# A minibinder at the sheet edge of an IS200-like transposase

A tyrosine on an accessible strand of the target offers a partner both its backbone for hydrogen bonding and its side chain for packing. The target is a bacterial Transposase IS200-like domain-containing protein, and the partner is a 64-residue minibinder. All structures and binding effects described here come from computation, not from experiment.

Target sequence: MKVEYRKGRHVVNSLKVHLVFMTKSRRGLLDSDAHQRLRRAFEKVAGDFGATLAECDGKDDYMHLLLEYPATVPVAKLVNSLKGVGSRLLLRDREDLRGRCPKGLWSPSYFAASCGAPPLDVIRDYVLNQRTLAAQSGPTPPRLRGRGQPGVS

Starting binder: HLTPEEQLIEEVKAQQRVWGRNHLKKYPKSKARVEEVLEDGKLTVNLIVDPSDGSRFSIVYPIN

In silico complex, binder last:
């Protein structure tokens, strides 16, 4: 077992990032068991990069993570591993989900906000906007909790 | 005539511009841009937002 030793390291060498991953096509796949499995996978990946998973929550169609990670680690590499390992380990053990996401668990995009407290309403807007875009068959989706989106100019 | 990859880039740029425009309506002092970013052979299309009084955030879409 390797112990990560950070003696002499300045706090400024550790960065924070908020990440949001949406399920592909806004499929509501993530029950509480899936959340627990994903959390364990994300903690393993974080450990491999010398990072710490400080928060992990979400809904049935997204995960939100707060990570503290070394400044030498590119966020894109961290995300690629988080999404890939998370998907692989979840779908290995959840055959019921495997058939429901034939094109993969995750939407290709992700939200990333650097250190500092991102506004919760910005994260909510990302999630709601992604749900609206995924449902773009015809005019603005019926409004309930999402925001209708007109086309772009 | 666009290749499939070029078509995806333009589609993602259009989606990111819609998101950015709607965000700037709520936060008009923020700055937003859509960029292609190439790092280590990996191409992404990113919406990058710099709030006037907050931390940068991005919506990142990997192309390849």
């Amino acid at each position: 077992m390797k112990v990560e030793y950070r003696k002499g390291r300045h706090v400024v060498n550790s960065l924070k990032v908020h990440l949001v991953f949406m399920t592909k096509s806004r499929r509501g796949l993530l029950d509480s068991d899936a959340h627990q499995r994903l959390r364990r996978a994300f903690e393993k990946v974080a450990g491999d990069f010398g990072a710490t998973l400080a928060e992990c929550d979400g809904k049935d169609d997204y995960m939100h993570l707060l990570l503290e990670y070394p400044a030498t680690v590119p966020v894109a590499k961290l995300v690629n591993s988080l999404k890939g390992v998370g998907s692989r380990l979840l779908l290995r053990d959840r055959e019921d989900l495997r058939g429901r996401c034939p094109k993969g668990l995750w939407s290709p995009s992700y939200f990333a906000a650097s250190c500092g407290a991102p506004p919760l309403d910005v994260i909510r807007d990302y999630v709601l906007n992604q749900r609206t875009l995924a449902a773009q068959s015809g005019p603005t989706p019926p409004r309930l909790r999402g925001r209708g989106q007109p086309g772009v100019s | 005539h666009l290749t499939p990859e070029e078509q995806l880039i333009e589609e993602v740029k259009a989606q990111q511009r819609v998101w950015g425009r709607n965000h700037l309506k709520k936060y008009p002092k923020s700055k937003a841009r859509v960029e292609e970013v190439l790092e280590d052979g990996k191409l992404t299309v990113n919406l990058i937002v710099d709030p006037s009084d907050g931390s940068r955030f991005s919506i990142v879409y990997p192309i390849n």

The binder's third strand pairs with the target through backbone hydrogen bonds to that tyrosine, Tyr110, and to Ala112 and Ser114. Its first helix and the following loop meet a target helix bearing Asp121, Asp125 and Tyr126. Each round makes one edit to the parent sequence, the best design so far, and only improvements are carried forward.

## The paired strand and its surroundings

Round 1 makes S58A in the third strand, where the binder's Ser58 shares a backbone hydrogen bond with target Ala112. The edit is predicted to weaken binding. Alanine keeps the bond, although the binder shifts position, so the contacts at this residue do not explain the loss.

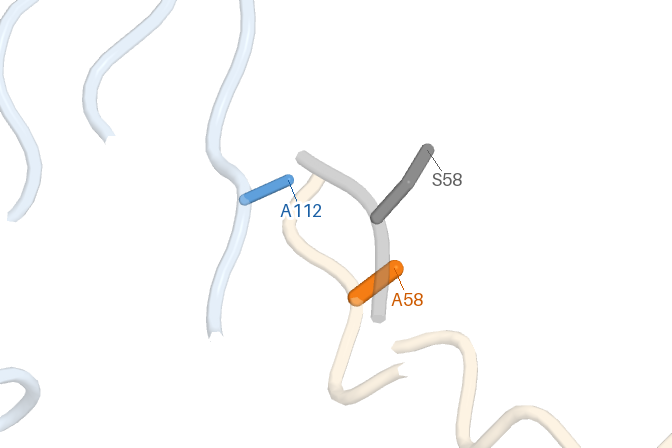
S58A beside target Ala112, with the old side chain in gray, the new one in orange and the target in blue. The close-ups each come from a single predicted structure, whose polar contacts are dashed; the text follows the consensus of the predictions, so the two can differ.

Round 2 brings R21F to the first helix, where Arg21 has no lasting contact with the target. In this model, the edit appears to leave the binder no better or worse at binding. The pose moves, but phenylalanine finds no partner either, which probably accounts for the indifference.

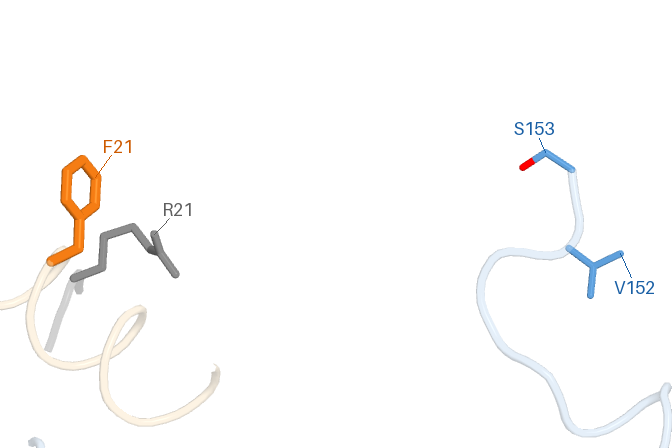
R21F, with target Val152 and Ser153.

Round 3 tests P51R in the second strand, replacing a proline that does not engage the target. The edit seems to help predicted binding, and it enters the parent sequence. Arg51 forms a salt bridge with target Asp121, suggesting that a long, positive side chain exploits a charge that proline cannot.

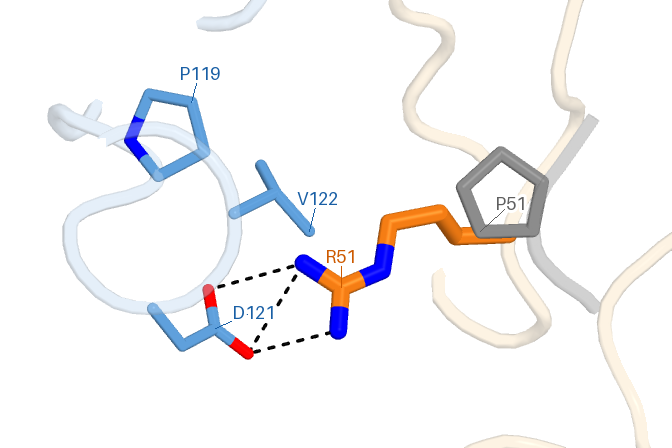
P51R, with target Pro119, Asp121 and Val122.

Round 4 returns to Ser58, the backbone partner of target Ala112, with S58E. Computed binding by this variant resembles that of the parent sequence, so serine stays. Glutamate preserves the main-chain bond, and the position apparently has room for a longer polar group.

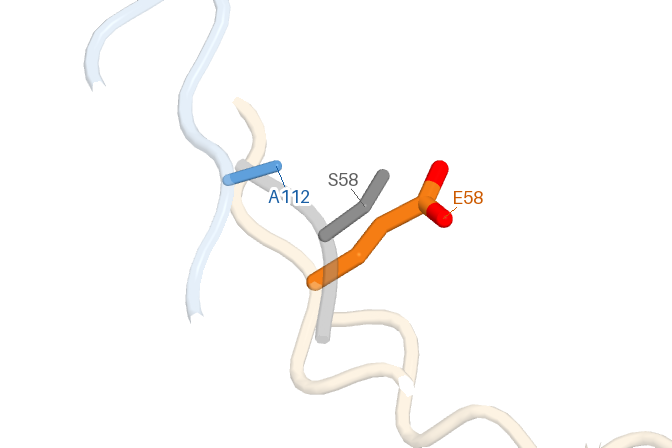
S58E beside target Ala112.

Round 5 repeats S58A opposite target Ala112, now with Arg51 in the binder. Predicted affinity declines from that of the parent sequence. The strand pairing survives, and binder Arg56 even gains a backbone hydrogen bond to target Ser114. Since serine and glutamate both outperform alanine, polarity may matter here, though the contacts do not show why.

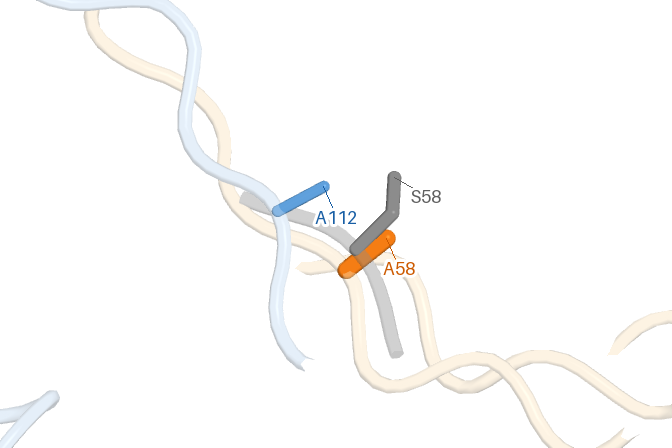
S58A in the Arg51 background, beside target Ala112.

## The first helix and the loops

Round 6 makes Q15R in the first helix, where Gln15 holds no steady contact with the target. The edit improves modelled binding and is kept. Arg15 only grazes target Leu133, too light a touch to explain the gain with confidence.

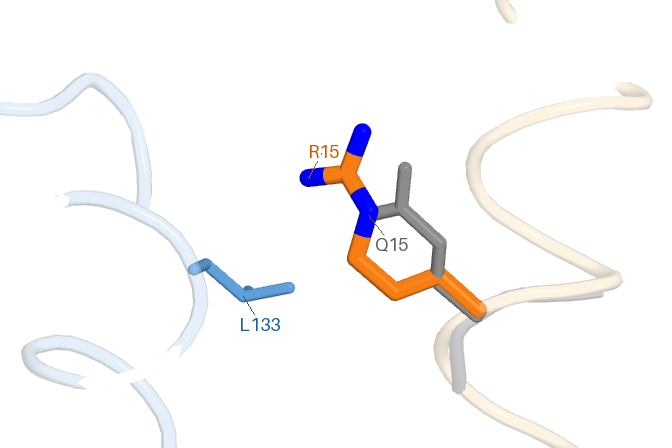
Q15R, with target Leu133.

Round 7 places L8K earlier in the same helix, at a leucine that lies clear of the target. In the model, the binder appears to bind about as well as before. Lysine also stays clear, so this position probably contributes little to recognition.

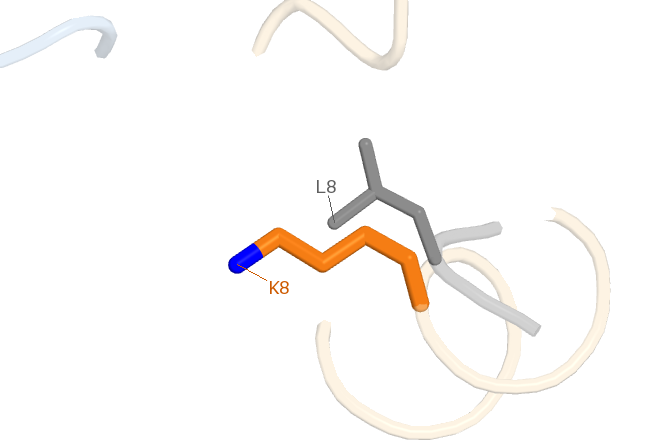
L8K, with no target residue near enough to draw.

Round 8 makes Y27I in the loop after that helix, where Tyr27 hydrogen bonds to target Asp121. The edit seems to hurt predicted binding severely. Isoleucine makes no stable contact, and the salt bridge from binder Arg51 to Asp121 disappears as well. The tyrosine may therefore both bind the aspartate and help hold the arrangement that lets arginine reach it.

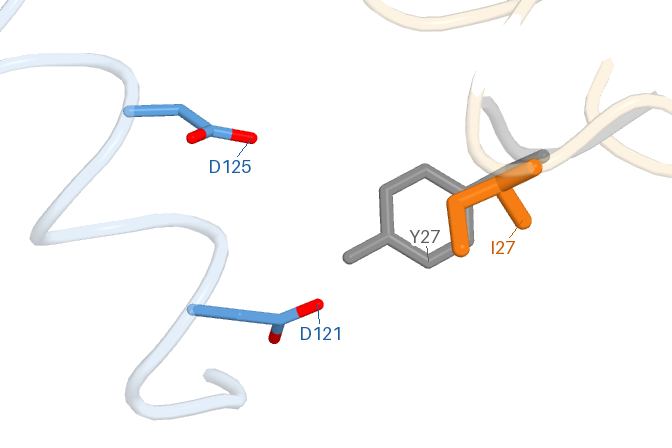
Y27I, with target Asp121 and Asp125.

Round 9 tests D40L in another loop, where Asp40 forms a salt bridge with target Lys77. Modelled binding by the variant trails that of the parent sequence. Leucine cannot pair with the lysine's charge and finds no substitute contact, which is the likely cost.

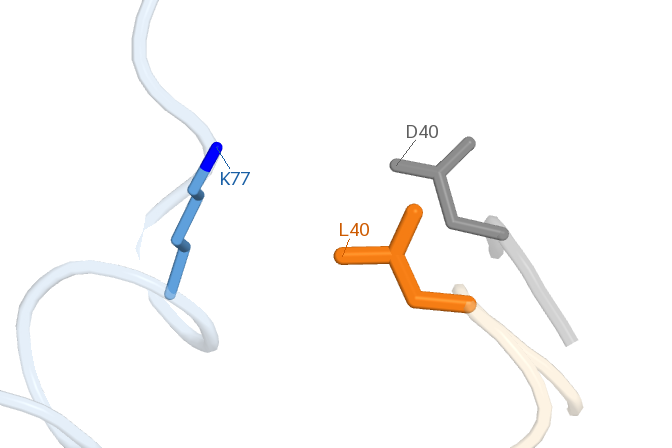
D40L, with target Lys77.

## The flanks of the paired strand

Round 10 makes Y61L near the end of the third strand, where Tyr61 rests against target Pro108 and Ser109. Expected affinity falls below that of the parent sequence. Leucine retains Ser109 but loses Pro108. Aromatic rings often stack well against proline, and the smaller side chain probably cannot cover this stretch of loop.

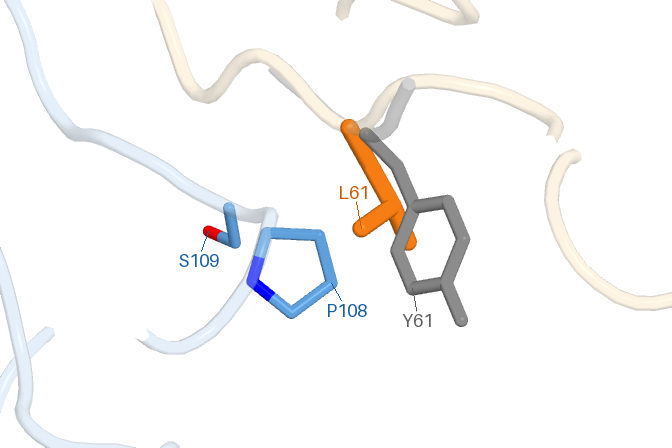
Y61L, with target Pro108 and Ser109 and the old binder laid onto the new pose.

Round 11 applies R51P, restoring the original proline in place of the arginine paired with target Asp121. The reversal weakens predicted binding, and Arg51 remains. Proline again makes no lasting contact, supporting the inference that the salt bridge underlies the gain in round 3.

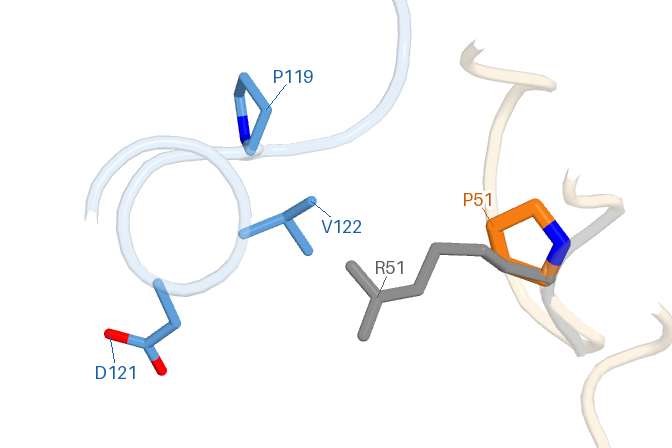
R51P, with target Pro119, Asp121 and Val122.

Round 12 tries W19L in the first helix, where Trp19 lies across target Asp125, Tyr126 and Asn129. In this model, the edit appears to leave binding much the same, and tryptophan stays. Leucine keeps only the Asn129 contact while the binder resettles. That movement may compensate, or the broad indole surface may contribute less than its size suggests.

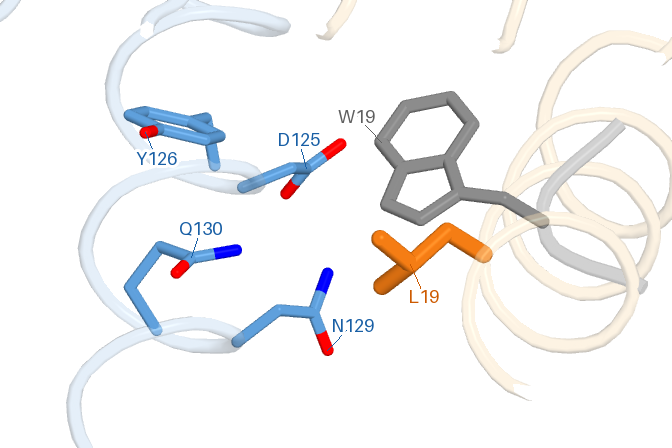
W19L, with target Asp125, Tyr126, Asn129 and Gln130.

Round 13 makes K42L in the second strand, where Lys42 has no regular partner on the target. The edit seems to help computed binding and joins the parent sequence. Leu42 nestles against target Ala76, and binder Glu39 now meets target Pro74. A nonpolar side chain plausibly suits the alanine's methyl group, and removing a positive charge near target Lys77 may also help.

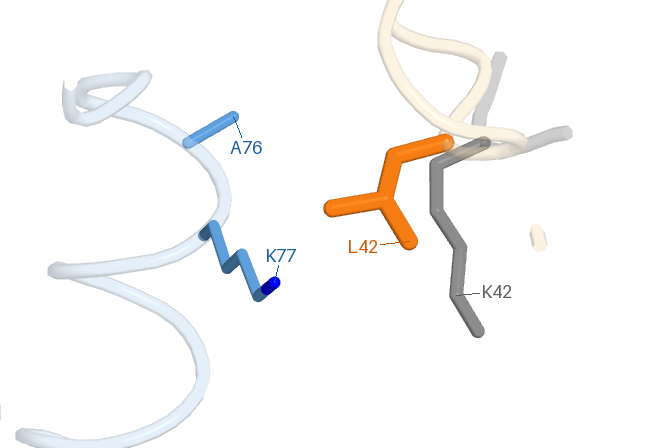
K42L, with target Ala76 and Lys77 and the old binder laid onto the new pose.

Round 14 reverses a charge in the first helix with E11R, at a glutamate that brushes target Leu144. Predicted binding is close to that of the parent sequence, which is retained. Arginine instead skims target Pro139 and Pro141, apparently trading one marginal interaction for another.

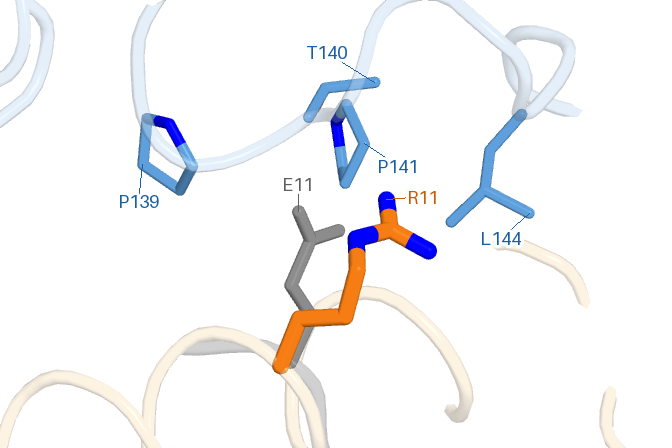
E11R, with target Pro139, Thr140, Pro141 and Leu144.

## The central strand and the rim

Round 15 makes V60M in the third strand, where Val60 both hydrogen bonds to the backbone of target Tyr110 and packs against that residue. Modelled affinity shows no real departure from that of the parent sequence, so valine stays. Methionine preserves both interactions, and binder Pro62 also comes against Tyr110. Either nonpolar side chain seems adequate.

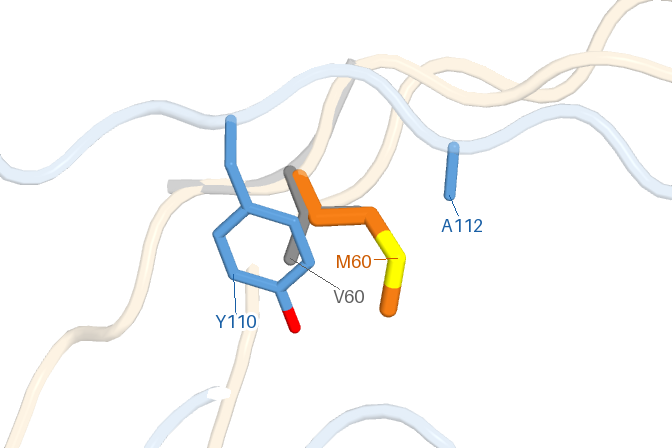
V60M, with target Tyr110 and Ala112.

Round 16 tests F57S on the same strand, where Phe57 sits against target Phe111, Ala113 and Val122. The edit is predicted to weaken binding greatly. Serine reaches only Phe111, and binder Pro62 loses touch with target Pro108, although Arg51 gains contact with Val122. The phenyl ring probably fills a hydrophobic space between the target's strand and helix that a small polar group leaves open.

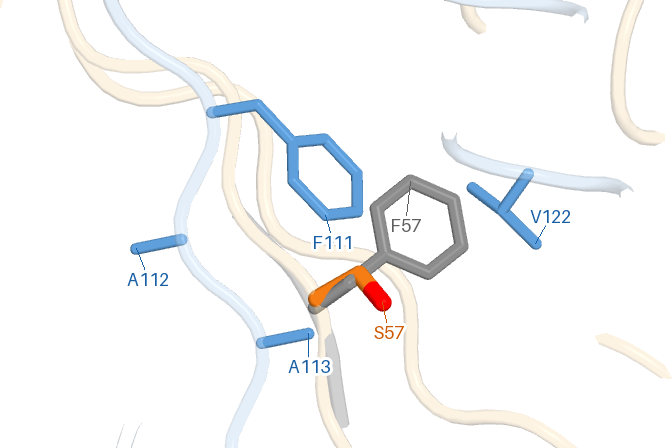
F57S, with target Phe111, Ala112, Ala113 and Val122.

Round 17 makes R15M in the first helix, where Arg15 now lightly touches target Gln130 and Leu133. In the model, the edit appears to leave the binder worse at binding. The pose shifts, methionine grazes target Leu144, and binder Lys26 comes near target Arg124. Repulsion between those positive charges may contribute, but arginine's advantage over both glutamine and methionine remains only partly explained.

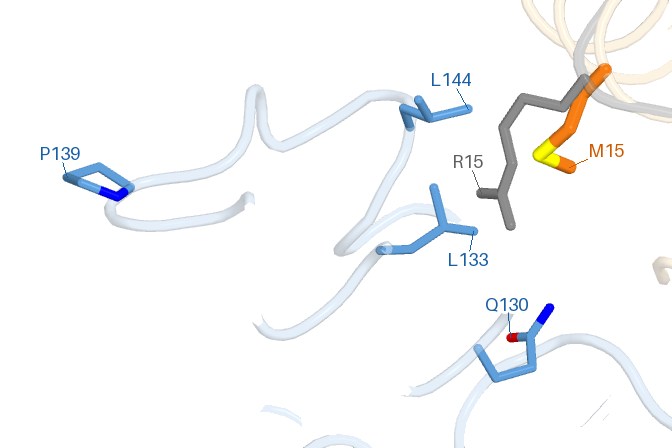
R15M, with target Gln130, Leu133, Pro139 and Leu144.

Round 18 introduces E39Y in the first strand, where Glu39 leans on target Pro74. The edit seems to hurt predicted binding badly. Tyrosine still meets the proline, but the binder changes position. The bulky ring may fit poorly, or the lost negative charge may matter; the contacts do not settle the question.

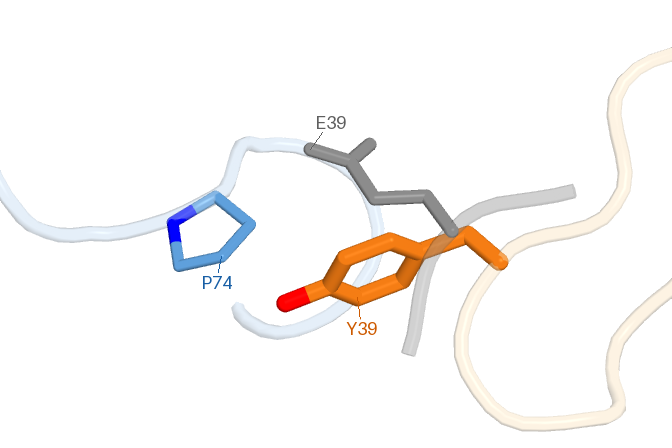
E39Y, with target Pro74.

## The whole interface

The best design is the parent sequence from round 13, carrying Q15R, K42L and P51R. It is predicted to bind far better than the start, and its interface is modelled with confidence.

Final binder: HLTPEEQLIEEVKARQRVWGRNHLKKYPKSKARVEEVLEDGLLTVNLIVDRSDGSRFSIVYPIN

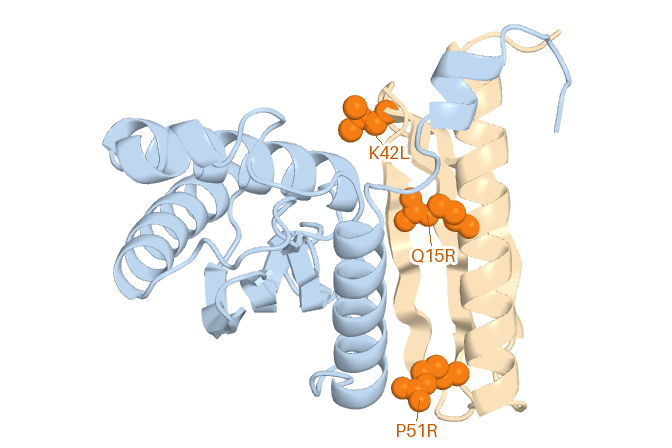
The final complex, with the target in pale blue, the binder in pale orange and the side chains that differ from the start as orange spheres.

For this target, the predictions favor a binder strand that pairs with the backbone from Tyr110 to Ser114 and carries aromatic side chains at binder positions 57 and 61. Phe57 covers the hydrophobic patch of target Phe111, Ala113 and Val122, while Tyr61 reaches target Pro108. Around that strand, they favor specific partners for the target's charges: Tyr27 and Arg51 for Asp121, and Asp40 for Lys77. At the rim, they prefer nonpolar Leu42 against target Ala76 and, for less clear reasons, binder Arg15 and Glu39.

The edits most to be avoided, by these predictions, shrink Phe57 to a small polar residue, replace the hydrogen-bonding Tyr27 with an aliphatic one, or put tyrosine at binder position 39. Alanine at 58 is also disfavored, whereas serine and glutamate both serve. Binder positions 8, 11, 19, 21 and 60 tolerate the substitutions tried, even though 19 and 60 lie directly against the target.